# Tuning a minibinder against FeaR

The target is FeaR, a transcriptional activator from Pseudovibrio. The sequence used here may cover only one domain of the protein.

Target sequence: MSEAIQAAPIAGLPRNSFSLDSIRRKDRFAFWRESLACLCEAEIHRGEDQLDFFGEIKSVLFDSLMLSQVTAQAHIANRTNAAMARDGVDHYLLMVHDEGDAEFYAGHKSVSLNKGDCIFLDFSQEGGSFSGSYSNRSILIAREQLAPLLQGPDDSNLKTLPAAHPLNVILREHLSSISAQTSKLTMQQAQQLVPATMGLIAACLNGMPHESEAGQEGVNLALMTRARRIVEANLTNPNLSPNYLGGAINVSRSKLYELFLAFGGVSKYIRDRRMKAVLRALLDPRNAYRATYQVALDFGFLNESSFSRMFKQHFGYSPREVRTKSFEVTAAVQGDLQRGRKYEDWILNLS

The site is a surface of β-strands and adjoining loops. The binder is an 83-residue minibinder that meets it with its first and third helices.

Starting binder sequence: GEARARAKNRVLFADKALIYFRKNGQKTPEQRRILRELERTYDQMVEVVRTDPLDEARFDRLFARFRELIRQQVREIALWRAR

Predicted starting complex, target first:
Amino acid sequence: MSEAIQAAPIAGLPRNSFSLDSIRRKDRFAFWRESLACLCEAEIHRGEDQLDFFGEIKSVLFDSLMLSQVTAQAHIANRTNAAMARDGVDHYLLMVHDEGDAEFYAGHKSVSLNKGDCIFLDFSQEGGSFSGSYSNRSILIAREQLAPLLQGPDDSNLKTLPAAHPLNVILREHLSSISAQTSKLTMQQAQQLVPATMGLIAACLNGMPHESEAGQEGVNLALMTRARRIVEANLTNPNLSPNYLGGAINVSRSKLYELFLAFGGVSKYIRDRRMKAVLRALLDPRNAYRATYQVALDFGFLNESSFSRMFKQHFGYSPREVRTKSFEVTAAVQGDLQRGRKYEDWILNLS
Amino acid sequence: GEARARAKNRVLFADKALIYFRKNGQKTPEQRRILRELERTYDQMVEVVRTDPLDEARFDRLFARFRELIRQQVREIALWRAR
């Protein structure tokens, strides 16, 4: 009689953390920049000493929410239309400012944060920030989960609640409470808490005045968002093409070209997204034994020499060099490289 | 102590703002005027941080002025881009 193997309920939510301390000093800022690339383009001065750049991110996957705690050295962060088209991310971010100073801006508006202030960011909109060395806590929220609860889904960017505001106090205490329980909660229990958390965030945002209404620019943004999601969902689909995409969002070829004009056209946009996906796949340990060209084939790159040339032109190093660089990393550093990629994967797949 | 460390971090913040505005905030005479004021205020902040004892009240006033200049410059850049 064989022993039955019983699966115990799994306590603890999926978590990931990485620190630049285990990365070679000269590579720290480049790694930080790449880890955040799906949210923003991090920048420091070209002549600035990048050798001691500090950064640490601790994240917990809370069902359709990603909770993060960030500590980082001073840098600039930019969110551009090109970056949005490149990464396809349109999440909302609720951020509680714990230490340091930061200025956030979008269009003609800018907001300074004090300790304890809460800010809402919309990653479907251009903007940026300047910061000293800082720490914060945040909730990254998939647009599909929060937007239906909002009266103005596109009117949430840069809204703030001062530290003393009662709703901020409630939000901070709620965030602190759920964060303290992440090692004991199951994913099923986290799922039960998500609607309450969303309701609280929506109540805060809906209580503020509306500043904008939908127009032709809003319609084009919505079409771009749908187009980006279809591209991301179909990167390995050999049928993905301008015609496929135009049919999927019900627009003419002429309109599709117009929507993607800033990126040099929809064909270039698709190719660039596929290139990024190949890079991610090459860095994924699950693909370590696959030839670089075999990985590229999954994403529709049919000519090896053309692919290698385009890849090097796009990233500055060849597909083989990506694999060689990864293997030169020490055992201690290798774990943080994987955790950086896992952080990006969680952001890209948050739903 | 902690007050000096916080002031030094605020100088780092101001340095990042200046890097951005030197690159992106020099298209009009008004943008250039505000940038010069940002530079001057930054230099004063650095002077106060290097002085012992730390004049916290003066540093706080300089930092508040620096943040106000940031708001003005962001608005000026947005006005130029709208043209």

On the target, the strands present aromatic Tyr105 and Phe130, nonpolar Ala74 and Ile76, acidic Glu43 and Glu103, and several serines. The loops add His45, Asp101, His108 and Ser133.

All structures and binding effects here are computed, not measured, and may be mistaken. Each step makes one change to the working design, the best so far, and is judged against it. The changed residue always belongs to the binder.

## Step 1: Lys16→Phe

Lys16→Phe is predicted to be harmful. In the first helix, Lys16 forms a salt bridge with the target's Glu48 and lies against Ala74, His75 and Ile76. Phenylalanine keeps that packing and reaches the target's Ile44 and His45 as well, but it cannot pair with an acid. The lost charge could matter, or the rigid ring could be an awkward fit, and this variant alone cannot separate the two. The working design keeps lysine.

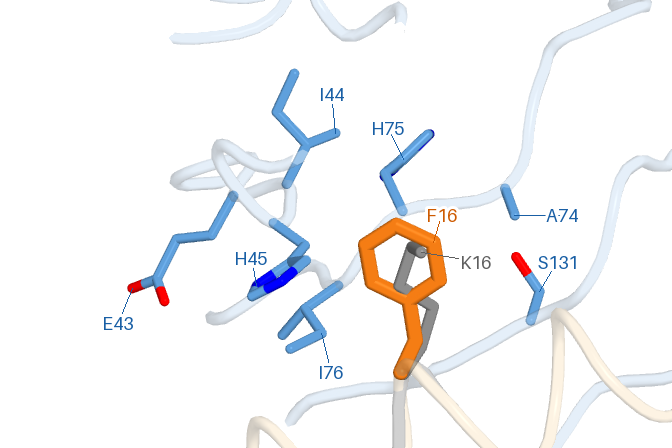
Lys16→Phe near the target's Ile44, His45, Ala74, His75 and Ile76, with the old side chain in gray, the new one in orange and target residues in blue. These views use one predicted model apiece and draw its polar contacts as dashes; some don't hold up in repeat predictions, and the text doesn't count them.

## Step 2: Val74→Asn

Val74→Asn brings a large predicted loss. Valine, in the third helix, nestles against the target's Tyr105, His108 and Ser110. With asparagine, the binder no longer has a reliably modelled position on the target. The two side chains are similar in size, so chemistry is the likelier cause: an amide needs hydrogen-bond partners and is a poor substitute for a nonpolar group beside aromatic rings. Valine stays.

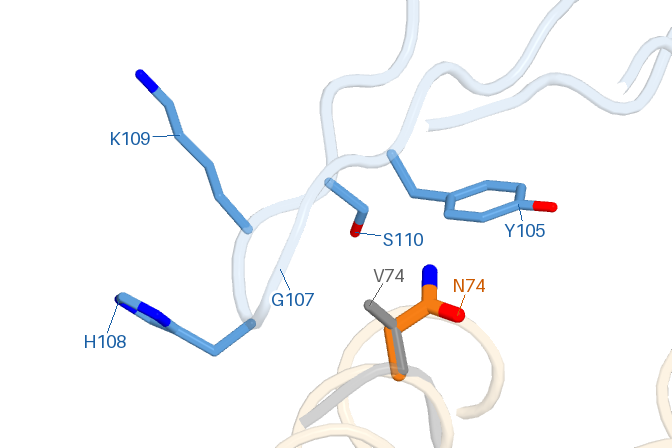
Val74→Asn, with the variant overlaid on the earlier design's pose, beside the target's Tyr105, His108 and Ser110.

## Step 3: Arg67→Ser

With Arg67→Ser, the design ranks lower. This third-helix arginine makes a salt bridge with the target's Asp101, rests on Ser112 and hydrogen-bonds to the backbone of Leu113. Serine makes no lasting contact with the target. It is probably too short to span the gap, and it has no charge to offer the acid, so the change is dropped.

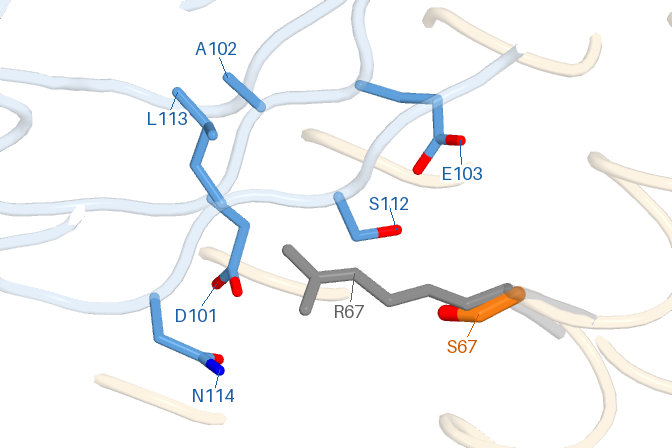
Arg67→Ser with the target's Asp101, Ser112 and Leu113.

## Step 4: Phe21→Glu

Phe21→Glu is predicted to be very harmful. Phe21, in the first helix, lies against the target's Phe130, and the glutamate variant yields no dependable model of the complex. A carboxylate is costly to remove from water and gains little from a phenyl ring, which may explain why the loss of a modest-looking contact matters so much. Phe21 is retained.

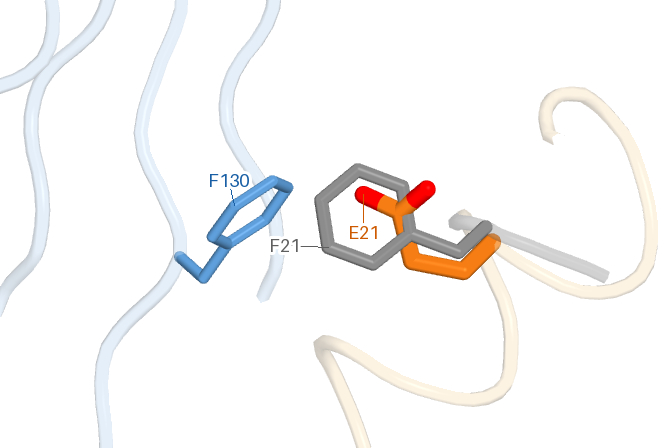
Phe21→Glu, superimposed on the earlier design's pose, next to the target's Phe130.

## Step 5: Phe13→Ala

The Phe13→Ala variant ranks far lower. From the first helix, Phe13 spreads across the target's Asp101, Ala102, Glu103, Phe130 and Ser131. Once the side chain is cut back to a methyl group, the binder's placement becomes uncertain. Alanine probably leaves this patch unfilled. Although the patch includes acids, their backbone and side-chain carbons offer a surface that a larger nonpolar group can cover. The change is discarded.

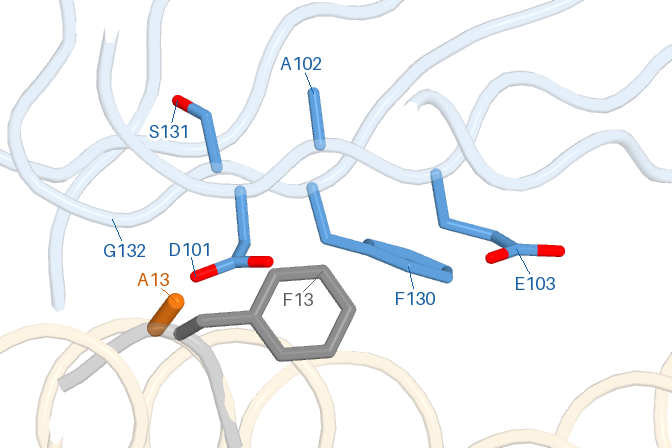
Phe13→Ala, placed on the earlier design's pose, with the target's Asp101, Ala102, Glu103, Phe130 and Ser131.

## Step 6: Ala78→Leu

Ala78→Leu gives a large predicted loss. Alanine, late in the third helix, touches His108 in a target loop. Leucine touches both His108 and Gly107, and the binder's Ile70 gains a contact with the target's Phe130. These additions do not explain the loss. One possibility is that the helix passes too close to the loop to take a bigger side chain comfortably. Alanine remains.

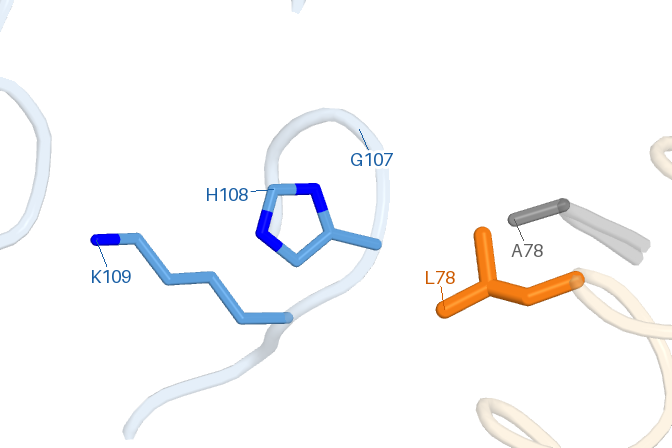
Ala78→Leu beside the target's Gly107 and His108.

## Step 7: Lys23→Arg

Lys23→Arg is predicted to be harmless, with no clear benefit either. Both side chains reach from the first helix to form a salt bridge with the target's Glu43, which suggests that either long, positive residue can do the job. Elsewhere, the binder's Tyr20 loses its hydrogen bond to the target's Tyr105 without an evident cost. The working design continues with lysine.

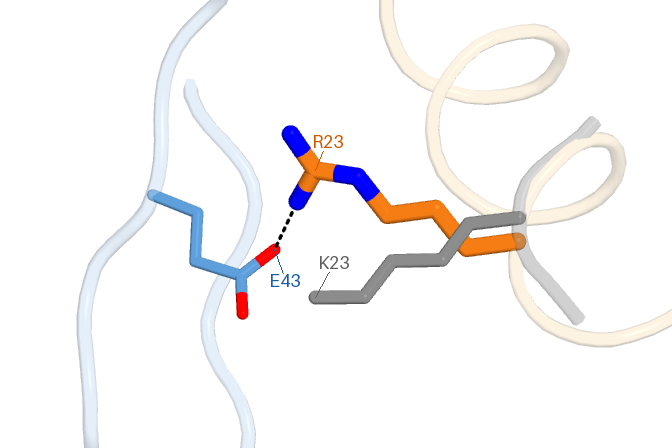
Lys23→Arg with the target's Glu43.

## Step 8: Ala17→Met

For Ala17→Met, the predicted loss is severe. Ala17 sits in the first helix, directly against the target's Phe130, and the methionine variant cannot be placed on the target with confidence. Methionine often suits an aromatic neighbour, so size is the more plausible problem. The small alanine may be what lets the helix come close enough for the binder's Tyr20 and Phe21 to reach the same ring. It is kept.

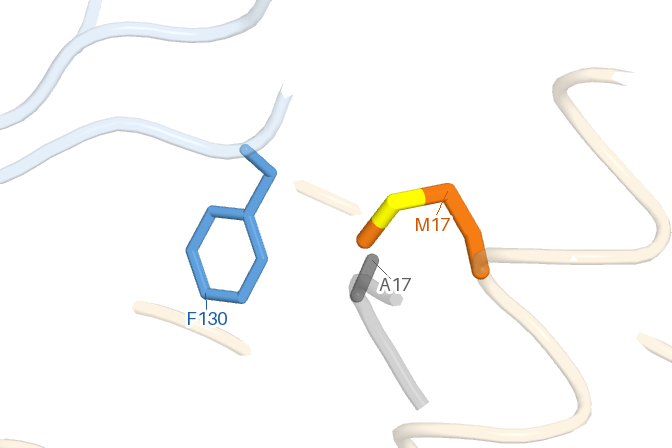
Ala17→Met next to the target's Phe130.

## Step 9: Arg67→Tyr

Arg67→Tyr ranks much lower than the working design. Tyrosine still rests on the target's Ser112, but the salt bridge to Asp101 and the hydrogen bond to the Leu113 backbone are gone. The hydrogen bond from the binder's Tyr20 to the target's Tyr105 also disappears, though that alone seemed to cost little in step 7. Taken with the serine result, this suggests that bulk cannot replace arginine's flexible reach and charged tip. Arginine stays.

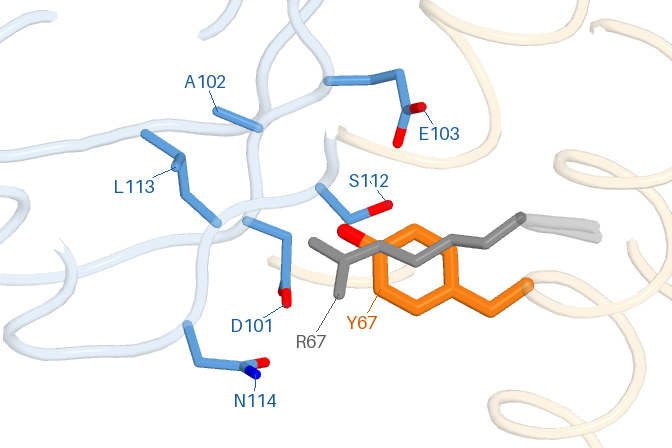
Arg67→Tyr with the target's Asp101, Ser112 and Leu113.

## Step 10: Lys16→Ser

Lys16→Ser is predicted to be helpful. Serine gives up the salt bridge with the target's Glu48 and the packing on Ala74, His75 and Ile76, and instead hydrogen-bonds to the backbone of Ser131. Other binder residues find new partners on the target: Ile19 meets Ile44, Tyr20 meets Asn78 and Ile70 meets Phe130. Tyr20 loses its hydrogen bond to the target's Tyr105.

Both replacements for Lys16 remove the salt bridge, yet their outcomes are opposite, so that bridge appears dispensable. A reading that fits both is that space here is limited, and a small polar residue lets the helix settle better than a large one. Ser16 enters the working design.

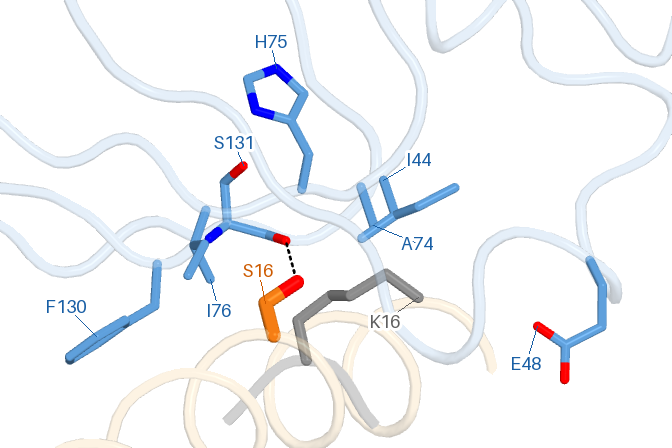
Lys16→Ser among the target's Glu48, Ala74, His75, Ile76 and Ser131.

## Step 11: Arg67→Asn

Arg67→Asn is a predicted loss. In the updated working design, arginine forms its salt bridge with the target's Glu103 and hydrogen-bonds to the backbone of Ala102, while still resting on Ser112. Asparagine only grazes Glu103 and Ser112, and the binder's Tyr20 loses contact with the target's Asn78. An amide can donate hydrogen bonds, but this one is short and neutral. Every replacement so far points to a need for both length and positive charge, and Arg67 is retained.

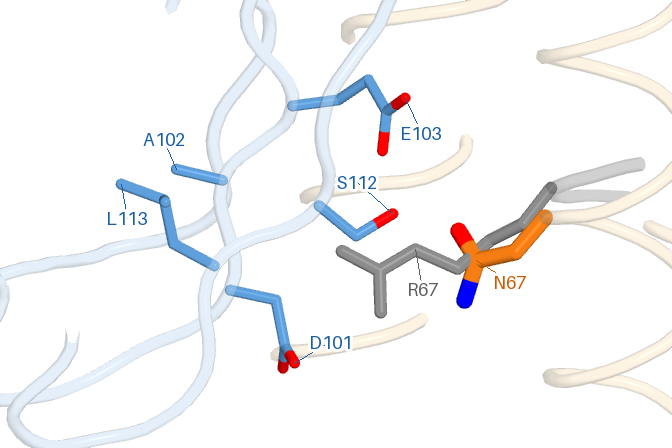
Arg67→Asn with the target's Ala102, Glu103 and Ser112.

## Step 12: Ala78→Arg

Ala78→Arg is predicted to be strongly harmful. Where alanine touches only the target's His108, arginine also lies against Gly107 and hydrogen-bonds to its backbone. The binder's Tyr20 again parts from the target's Asn78. The new local contacts do not account for the result. Because a charged side chain and a nonpolar one both fare badly, their shared bulk is the likely cause. The working design is unchanged.

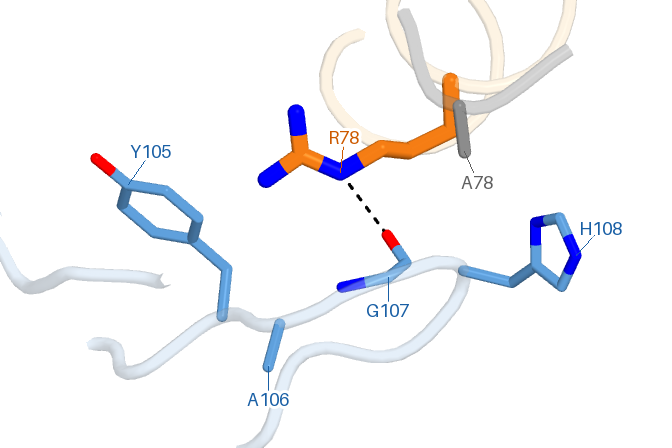
Ala78→Arg beside the target's Gly107 and His108.

## Step 13: Tyr20→Lys

Changing Tyr20→Lys lowers the ranking. In the working design, this first-helix tyrosine packs against the target's Ile76, Asn78, Tyr105 and Phe130. Lysine hydrogen-bonds to Asn78 and Tyr105 and still lies along the latter, but it loses Ile76 and Phe130. The new hydrogen bonds apparently fail to make up for the broad ring that covered those nonpolar residues. Tyrosine is kept.

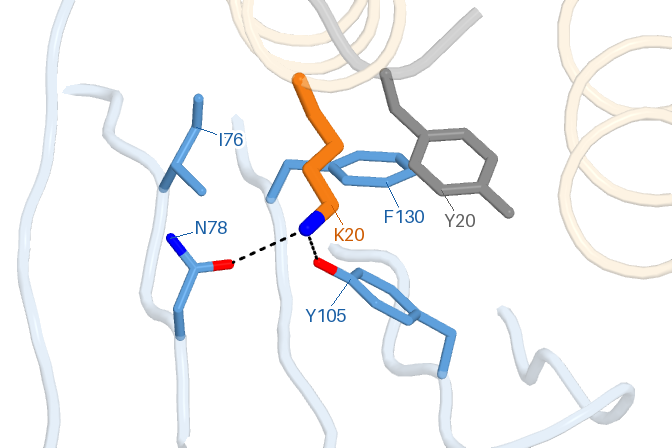
Tyr20→Lys with the target's Ile76, Asn78, Tyr105 and Phe130.

## Step 14: Ala78→Leu

Ala78→Leu, now made with Ser16 in place, again ranks far lower. As before, leucine adds the target's Gly107 to alanine's contact with His108, which does not itself explain a loss. The same outcome in both backgrounds supports the inference that this position has little spare room. Ala78 stays.

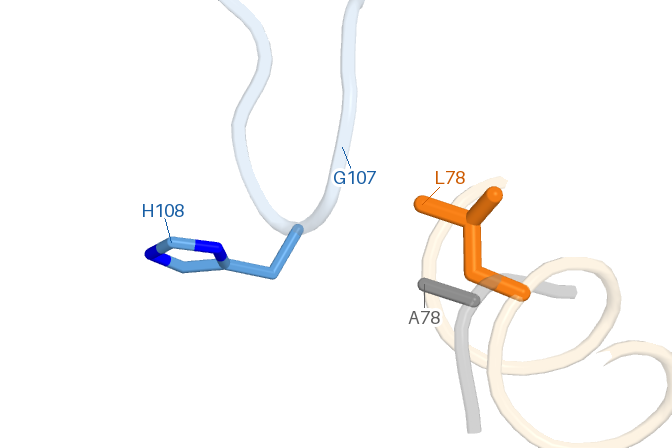
Ala78→Leu in the Ser16 design, near the target's Gly107 and His108.

## Step 15: Phe13→Leu

Phe13→Leu yields a predicted gain. Leucine covers the target's Asp101, Ala102, Glu103 and Ser131 as phenylalanine did, but no longer reaches Phe130. The binder's Tyr20 recovers its hydrogen bond to the target's Tyr105, while Arg67 gains packing on Glu103 and a hydrogen bond to the Leu113 backbone. In exchange, the binder's Ile19 and Phe63 lose touch with the target's Ile44 and Asp101, respectively.

Given the alanine result, position 13 seems to need nonpolar bulk but not an aromatic ring. Leucine may fill the patch while leaving its neighbours more room. The change is carried forward.

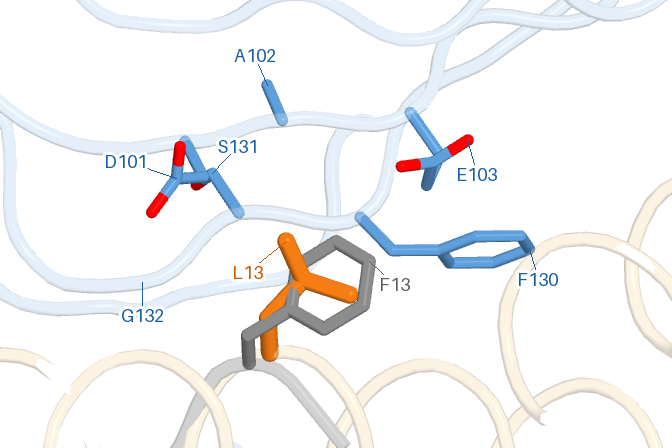
Phe13→Leu with the target's Asp101, Ala102, Glu103, Phe130 and Ser131.

## The resulting design

The best design overall carries Phe13→Leu + Lys16→Ser. It ranks far higher than the start, and its interface is modelled with confidence.

Final binder sequence: GEARARAKNRVLLADSALIYFRKNGQKTPEQRRILRELERTYDQMVEVVRTDPLDEARFDRLFARFRELIRQQVREIALWRAR

In this model, the binder's Leu12 touches the target's Ala74, and Arg67 also hydrogen-bonds to the target's Asn114. Ser16 shows no steady target contact, so its benefit may owe more to small size than to the hydrogen bond seen in step 10.

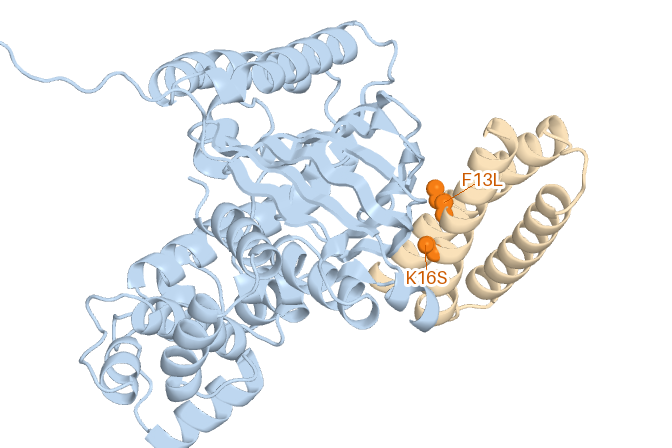
The whole final complex, with the target in pale blue, the binder in pale orange and the side chains that differ from the start as orange spheres.

## What this target wants from a binder

On the first helix, the predictions favor a close, largely nonpolar fit around the target's Phe130, with a small alanine at binder position 17 and aromatic rings at 20 and 21. Position 13 does best with leucine among the residues tried, and position 16 with serine. Lysine and arginine serve about equally at 23, opposite the target's Glu43.

On the third helix, they favor arginine at 67 to reach the target's Asp101 or Glu103 and the nearby backbone, nonpolar valine at 74 against the target's Tyr105, and alanine at 78 beside its His108. The binder's Asn9, Arg10, Ile19 and Arg71 also contact the target, but their preferences are untested.

The predictions argue against added bulk at binder positions 16, 17 and 78, trimming 13 to alanine, putting charged or amide groups at 20, 21 or 74, and replacing Arg67 with a neutral residue. At this site, a side chain that touches more of the target often ranks lower, and a snug fit appears to count for more.